# Fitting a nanobody to an MmcQ/YjbR family protein

The surface this nanobody covers is mostly helical, mixing acidic side chains with hydrophobic patches and bordered by a loop and the C-terminal tail. It belongs to an MmcQ/YjbR family DNA-binding protein from Geodermatophilaceae.

Target sequence: MDVDAAAAAALALPGVTEADHHGRRSFRVGGGKVLATVPADGVLNVLVGEDLAHAVSAQPGVELLWWGQKLSGVRVELALVDAALLDELLQDAWARRAPAALRRPEP

Starting nanobody: QLQLVESGGGLVQAGGSMRLSCAASGFTSTIRYGWHRQAPGKQRELVAKISYYLTFYDDSVKGRFTISRDNTKNTVYLQMNSLKVEDTAVYYCAAEIIRGGGGYYYWGQGTQVTVSS

Computed backbone of the complex, before any changes:
């Protein structure tokens, strides 16, 4: 898939908006936290939790995204990823980063 | 109408096995399903969760419990082997979904699992 398809998938999630940051596309939830960024053509960073990042790290086109010693999510080559994988990545990032007003917390 | 219905609980001897089922109806955009449990006087805790790409287990059940799903029946299972008295709890099925107004959790009514020594 391409970046425009990935953007559409991100924007379909509640409260997600796109912001330009120094010529790069980024996707934020609730006007605040970033859930995904486009660091290069055909590439998406998705800020998923560590459990999902490890679970998908063997999939073609997926690699772990490190911020120093912290696993911050995955980097995805969009040409190698189908819609089902992308949807799961975006939904996990959304659930972790959405403000309380958009989430019903686990009891 | 969105509904989760657990079944399969009951009394079992320590060391035994039991399979819980969770029938999910009306769910079309589920991120993941999970099994939680609540022992008397304890907080509800995650036992296992499943999505298309993720299977996760709490450390207390790894190697003994298996979560699975049958998409043709919209049913989630928890196979529990090598049961211990400390596994005694009410087991709840949960579904996490995202739709129009935000993220939501739906819960079943729970099924009692009692492990006797």
């Amino acid at each position: 898939m391409d970046v425009d398809a990935a953007a559409a998938a991100a924007l379909a999630l509640p409260g997600v908006t796109e912001a330009d940051h120094h010529g790069r596309r980024s996707f934020r939830v609730g006007g605040g936290k970033v859930l995904a960024t486009v660091p290069a053509d055909g590439v998406l960073n998705v800020l998923v939790g560590e459990d999902l990042a490890h679970a998908v790290s063997a999939q073609p086109g997926v690699e772990l995204l490190w911020w120093g010693q912290k696993l911050s999510g995955v980097r995805v080559e969009l040409a190698l990823v189908d819609a089902a994988l992308l949807d799961e990545l975006l939904q996990d990032a959304w659930a972790r980063r959405a403000p309380a007003a958009l989430r019903r917390p686990e009891p | 109408q969105l509904q989760l219905v657990e079944s399969g609980g009951g009394l079992v001897q320590a060391g035994g096995s039991m399979r819980l089922s969770c029938a999910a109806s009306g769910f079309t955009s589920t991120i993941r399903y999970g099994w939680h449990r609540q022992a008397p006087g304890k907080q509800r805790e995650l036992v296992a969760k499943i999505s298309y790409y993720l299977t996760f287990y709490d450390d207390s059940v790894k190697g003994r419990f298996t979560i699975s799903r049958d998409n043709t029946k919209n049913t989630v299972y928890l196979q529990m082997n090598s049961l211990k008295v400390e596994d005694t709890a009410v087991y709840y099925c949960a579904a996490e979904i995202i739709r129009g107004g935000g993220g939501y959790y739906y819960w079943g009514q729970g099924t009692q699992v009692t492990v006797s020594s």

All structures and binding changes here come from a prediction model, not from measurements. Residues are numbered sequentially along each chain, without an antibody numbering scheme.

At the start, the binder's CDR1 loop meets the target's Gln91 and Asp92, CDR2 spans the area around Asp51 and Glu88, and CDR3 reaches Pro14, Trp94 and the tail. Each candidate is made from the best design so far, called the reference, and compared with it.

## 1. What does phenylalanine in place of Ile98 do?

Prediction: The candidate ranks far worse. In the reference, this CDR3 isoleucine rests against the target's Leu13, Pro14, Gln91 and Trp94. The larger ring may be hard to accommodate in this particular design, but the model cannot place the candidate reliably, so the cause is uncertain.

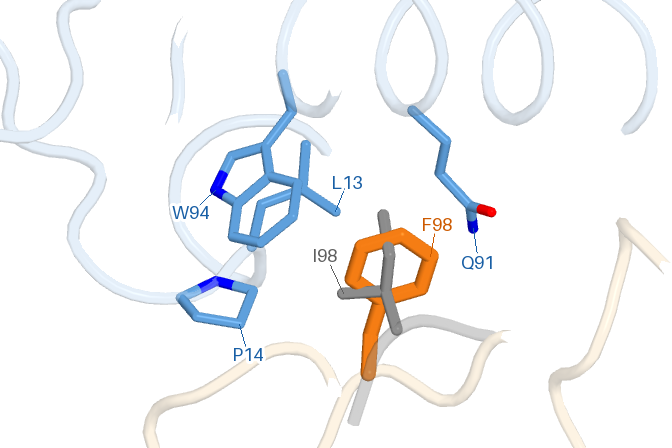
Phenylalanine (orange) in place of Ile98 (gray), with target residues Leu13, Pro14, Gln91 and Trp94 in blue. In every panel, a dashed line is a polar contact in that particular model; the text counts only contacts that most of the models share.

## 2. How does methionine in place of Tyr53 fare?

Prediction: The modelled interaction gets much weaker. Tyr53, in CDR2, lies against the target's Val56, Gln59, Leu85 and Glu88, and its backbone hydrogen-bonds to Glu88. With methionine, no convincing binding arrangement emerges, suggesting that a flexible chain cannot stand in for the broad ring.

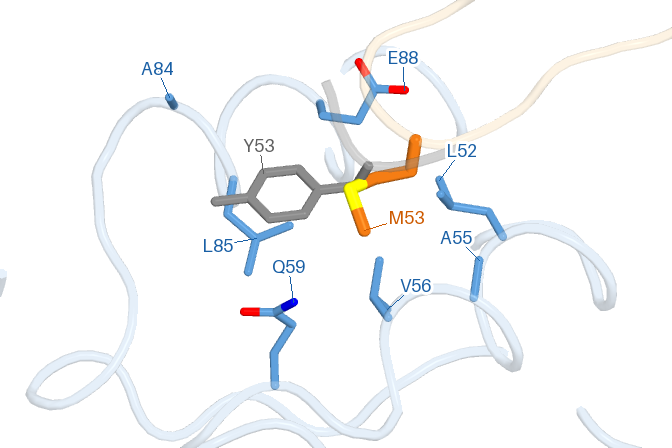
Methionine in place of Tyr53, with target residues including Val56, Gln59, Leu85 and Glu88.

## 3. What about histidine in place of Lys49?

Prediction: It comes out far behind. This CDR2 lysine only grazes the target's Asp51, yet the candidate has no dependable placement. Losing a positive charge near an acidic surface may matter, though so faint a contact does not explain the size of the drop.

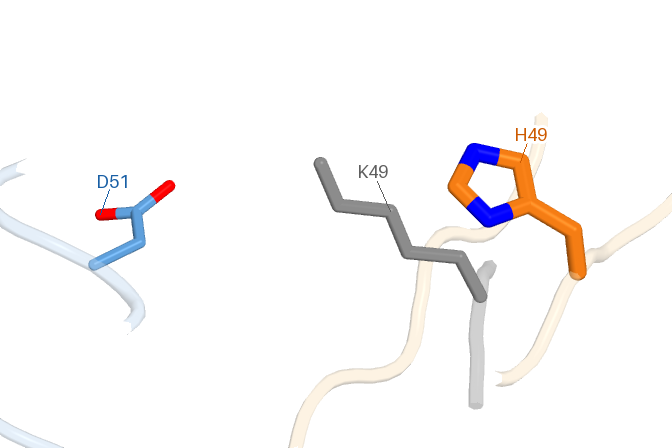
Histidine in place of Lys49, with the target's Asp51.

## 4. What happens with methionine in place of Ile31?

Prediction: The candidate underperforms in silico. Ile31, in CDR1, sits against the target's Gln91, which methionine hardly reaches. Elsewhere, binder Tyr52 gains contact with target Ala84, and binder Glu96 forms a salt bridge with target Arg103. However, the binder's Arg32, Phe56 and Ile98 lose their respective links to Asp92, Asp51 and Leu13. The branched isoleucine may help seat the wider interface.

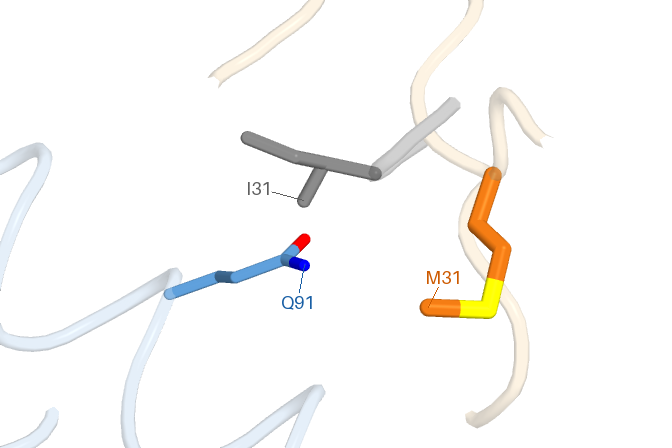
Methionine in place of Ile31, with the target's Gln91.

## 5. What does leucine in place of Arg32 do?

Prediction: It ranks worse. The CDR1 arginine forms a salt bridge with the target's Asp92, whereas leucine finds no lasting partner. Binder Phe56 also loses touch with target Asp51. A shorter, nonpolar side chain seems poorly suited to this polar spot.

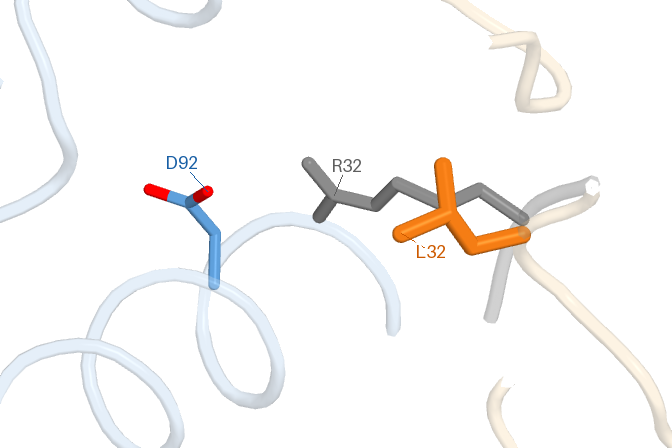
Leucine in place of Arg32, with the target's Asp92.

## 6. How does glutamate in place of Tyr104 fare?

Prediction: The modelled interaction weakens sharply. The binder's Tyr104, in CDR3, leans on Arg104 in the target's tail. Glutamate could in principle pair with that arginine, but the model finds no trustworthy complex. The ring's flat surface probably offers something that an opposite charge cannot replace.

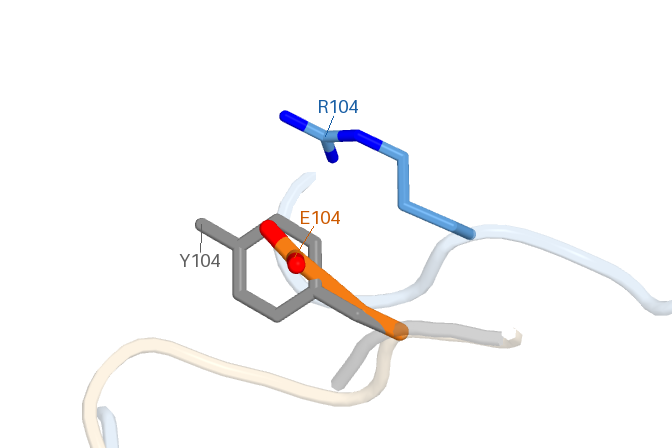
Glutamate in place of Tyr104, overlaid on the reference pose, with the target's Arg104.

## 7. What about asparagine in place of Arg32 and isoleucine in place of Gly102?

Prediction: The pair falls far behind. In the reference, Arg32 pairs with the target's Asp92, while Gly102 in CDR3 skims the target's Pro14, Trp94 and Leu102. The candidate's position on the target is unresolved. Lost charge, added bulk in the loop, or both could be responsible.

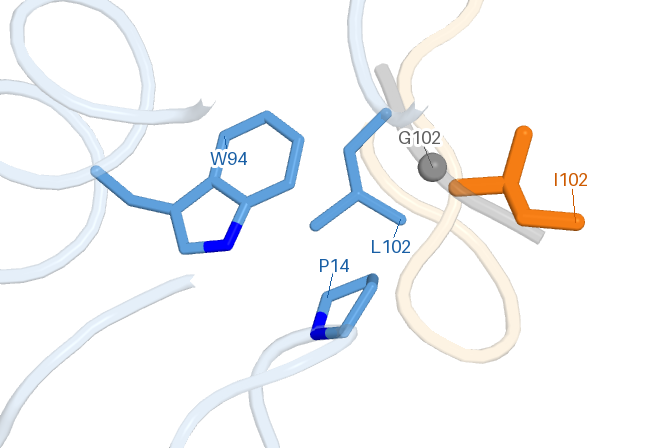
Isoleucine in place of Gly102, overlaid on the reference pose, with the target's Pro14, Trp94 and Leu102.

## 8. What happens with isoleucine in place of Tyr53?

Prediction: This candidate ranks far worse, and the model cannot settle on how it binds. Like methionine, isoleucine is hydrophobic but lacks tyrosine's ring and hydroxyl. The target patch around Val56, Gln59 and Leu85 appears to need more than a greasy side chain.

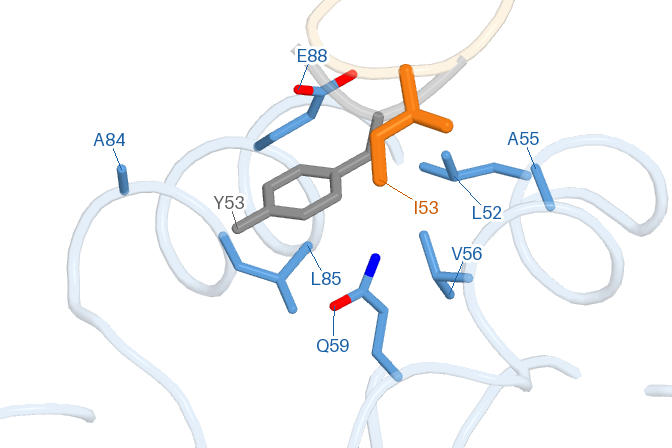
Isoleucine in place of Tyr53, with target residues including Val56, Gln59, Leu85 and Glu88.

## 9. What does lysine in place of Phe56 do?

Prediction: The modelled interaction gets stronger. This CDR2 phenylalanine touches the target's Asp51 without complementing its charge. Lysine keeps the contact and adds a salt bridge, the likely source of the gain. The candidate becomes the reference, carrying Lys56 forward.

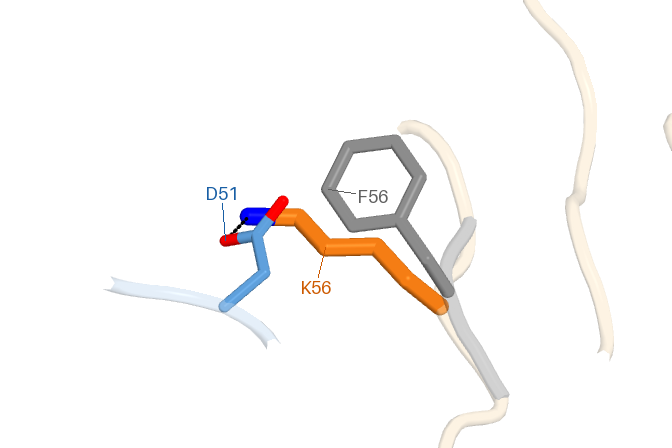
Lysine in place of Phe56, with the target's Asp51.

## 10. How does arginine in place of Ser51 fare?

Prediction: It underperforms heavily in silico. The small CDR2 serine hydrogen-bonds to the target's Glu88. Arginine's charge matches the acidic surroundings, but no credible complex results, perhaps because so long a side chain cannot reproduce that close fit.

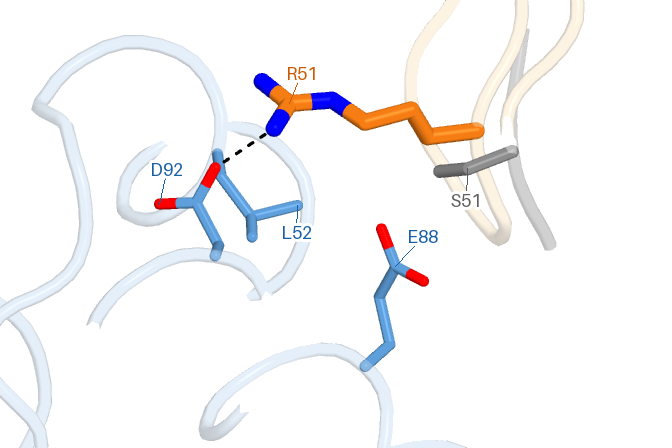
Arginine in place of Ser51, with the target's Leu52, Glu88 and Asp92.

## 11. What about phenylalanine in place of Ile98 and aspartate in place of Gly101?

Prediction: The pair comes out ahead, and both mutations join the reference. Phe98 keeps isoleucine's contacts with the target's Pro14, Gln91 and Trp94 and also reaches Leu13. Nearby in CDR3, where Gly101 only brushes the target, Asp101 makes a backbone hydrogen bond to the target's Arg104.

CDR1 adjusts too. Ile31 gains contact with the target's Asp87 and Glu88, and Arg32 trades its salt bridge with Asp92 for a hydrogen bond to the backbone of Gln91.

Phe98 alone ranks far worse in the starting design, so its effect seems to depend on context, whether Asp101, Lys56 or both. Neither new mutation can take sole credit.

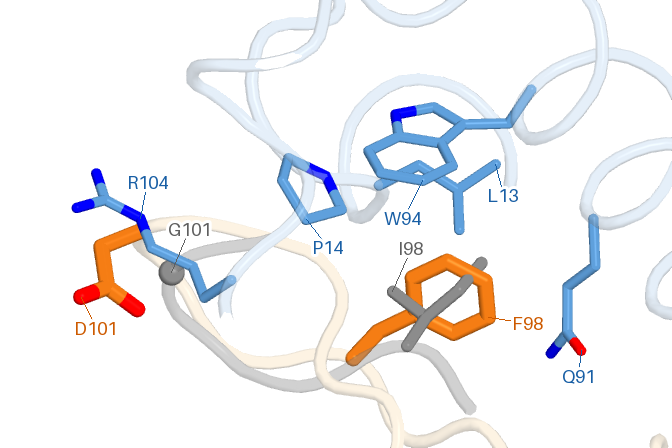
Phenylalanine in place of Ile98 and aspartate in place of Gly101, with the target's Leu13, Pro14, Gln91, Trp94 and Arg104.

## 12. What happens with leucine in place of Gly102?

Prediction: The candidate ranks worse. Leucine presses against the target's Leu102 and Arg104, which glycine only skims, but the binder's Asp101 loses its backbone hydrogen bond to Arg104. Glycine may allow a loop shape that is worth more than the added packing.

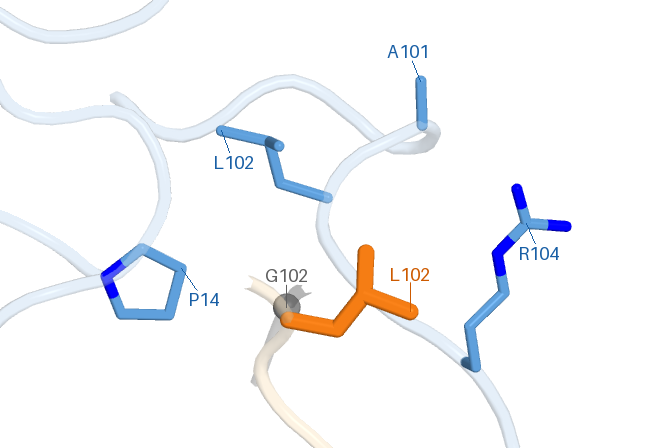
Leucine in place of the binder's Gly102, with the target's Pro14, Ala101, Leu102 and Arg104.

## 13. What does glutamine in place of Phe98 do?

Prediction: The modelled interaction becomes far weaker. Glutamine touches the same target residues as phenylalanine: Leu13, Pro14, Gln91 and Trp94. A polar amide is probably a poor match for this largely hydrophobic patch. In addition, binder Arg32 switches from Gln91 back to Asp92, and binder Ser51 loses its packing against Glu88.

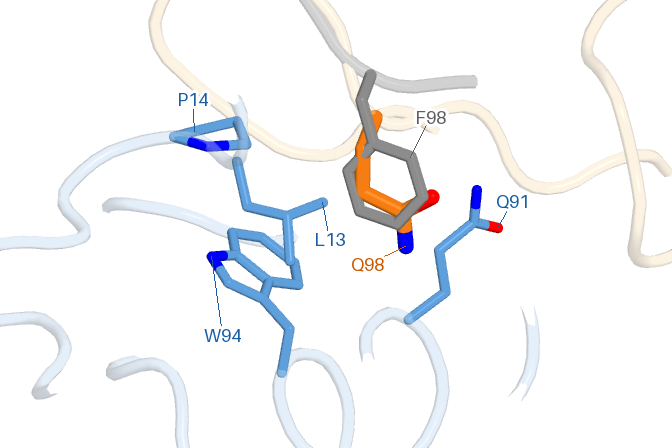
Glutamine in place of Phe98, with the target's Leu13, Pro14, Gln91 and Trp94.

## 14. How does asparagine in place of Ser51 fare?

Prediction: It lands far behind the reference. Serine both nestles against the target's Glu88 and hydrogen-bonds to it. Asparagine can form hydrogen bonds too, yet the candidate cannot be placed with confidence. Together with the arginine result, this suggests room for only a small side chain.

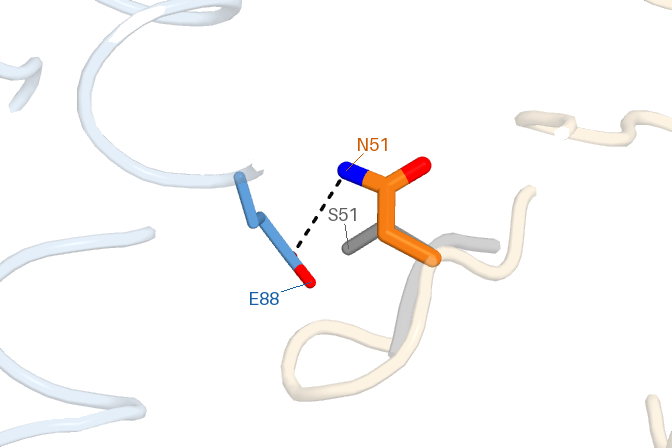
Asparagine in place of Ser51, with the target's Glu88.

## 15. What about arginine in place of Tyr52?

Prediction: The candidate underperforms in silico. Arginine preserves this CDR2 position's contact with the target's Ala84 and its backbone hydrogen bond to Glu88. Farther away, the binder's Asp101 gains a salt bridge and its Tyr104 a hydrogen bond, both to target Arg104. But binder Ile31 loses contact with Asp87 and Glu88, and binder Arg32 moves from Gln91 to Asp92. The disturbance of CDR1 may outweigh the gains at the tail.

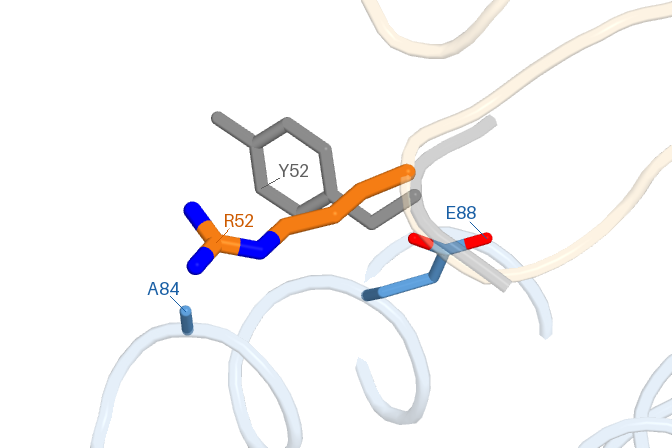
Arginine in place of Tyr52, with the target's Ala84 and Glu88.

## 16. What happens with asparagine in place of Ile31 and leucine in place of Glu96?

Prediction: The pair ranks far worse. Asn31 hydrogen-bonds to the target's Glu88 but gives up isoleucine's packing across Asp87, Glu88 and Gln91. In CDR3, Glu96 lightly touches the target's Trp94, while leucine makes no consistent contact. Binder Arg32 now rests on Gln91 without its hydrogen bond, and binder Ser51 no longer packs against Glu88. Lost packing is a plausible cause, but the mutations' effects cannot be separated.

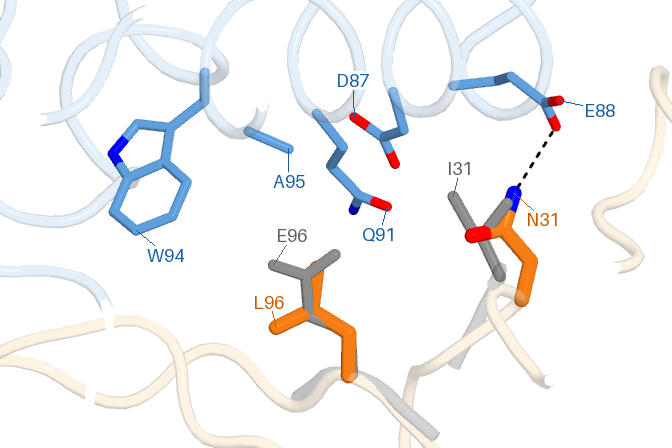
Asparagine in place of Ile31 and leucine in place of Glu96, with the target's Asp87, Glu88, Gln91, Trp94 and Ala95.

## 17. What does glutamate in place of Tyr105 do?

Prediction: It outperforms the reference in silico, and Glu105 is carried forward. This CDR3 position hydrogen-bonds backbone to backbone with the target's tail, and its partner changes from Arg104 to Glu106. The benefit may come from how the tail lines up with the loop, since the contacts show no direct role for the new side chain.

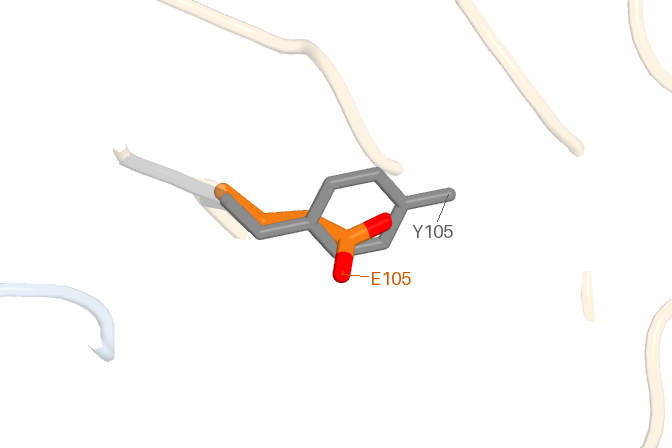
Glutamate in place of Tyr105, with no target residue near enough to be drawn.

## 18. How does glutamine in place of Tyr104 fare?

Prediction: The modelled interaction gets much weaker. The reference's tyrosine lies against the target's Arg104 and Pro107, and with glutamine the binding arrangement becomes uncertain. Charged glutamate and neutral glutamine both do badly here, which points to the missing ring as the shared problem.

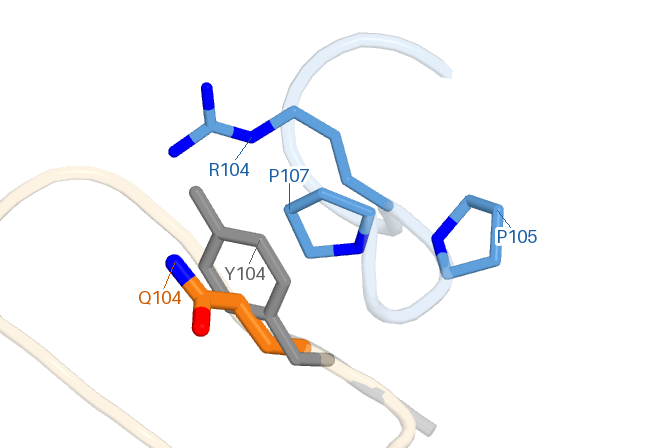
Glutamine in place of Tyr104, with the target's Arg104, Pro105 and Pro107.

## 19. What about lysine in place of Leu54?

Prediction: The candidate comes out far behind. Leu54, in CDR2, tucks against the target's Asp51 and Leu52, while the lysine variant yields no reliable pose. Despite the acidic neighbors, this position seems to call for hydrophobic packing, and partly burying a charge may be costly.

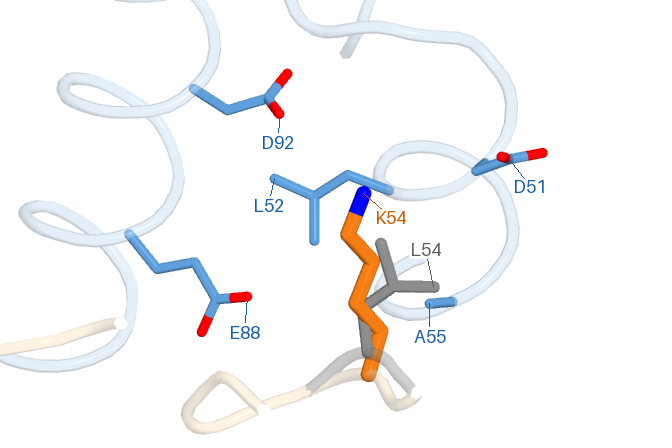
Lysine in place of Leu54, with the target's Asp51, Leu52, Ala55, Glu88 and Asp92.

## The resulting design

Candidate 17 is the best overall. It ranks far better than the start and has a confidently predicted interface. It carries lysine in place of Phe56, phenylalanine in place of Ile98, aspartate in place of Gly101 and glutamate in place of Tyr105. Its Tyr106 also rests on the target's Glu106 and Pro107, and its framework residue Trp107 makes a backbone hydrogen bond to Glu106.

Final nanobody: QLQLVESGGGLVQAGGSMRLSCAASGFTSTIRYGWHRQAPGKQRELVAKISYYLTKYDDSVKGRFTISRDNTKNTVYLQMNSLKVEDTAVYYCAAEIFRGDGGYEYWGQGTQVTVSS

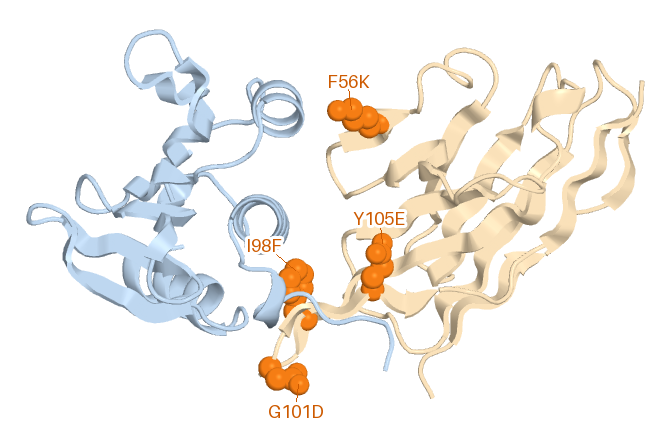
The final complex, with the target pale blue, the binder pale orange and the side chains that differ from the start as orange spheres.

## What this target wants from a binder

On the helices, the predictions favor a closely fitted CDR2: a small hydrogen-bonding serine at 51, tyrosines at 52 and 53, a hydrophobic leucine at 54, and lysines at 49 and 56 near the target's Asp51. In CDR1, they favor a branched hydrophobic residue at 31 and an arginine at 32 that can reach the target's Gln91 or Asp92.

In CDR3, they favor a hydrophobic residue at 98 against the target's Pro14 and Trp94, with phenylalanine coming out ahead only in the company of Lys56 and Asp101. Along the target's tail, the preferred binder keeps glycine at 102, an aromatic ring at 104 and backbone hydrogen bonds from Gly103 and Glu105.

The predictions argue against enlarging binder positions 51 or 102, removing the rings at 53 or 104, or making 98 polar. They also discourage choosing residues by charge alone: lysine helps at 56, but lysine at 54, arginine at 51 or 52 and glutamate at 104 all rank worse despite opposite charges nearby.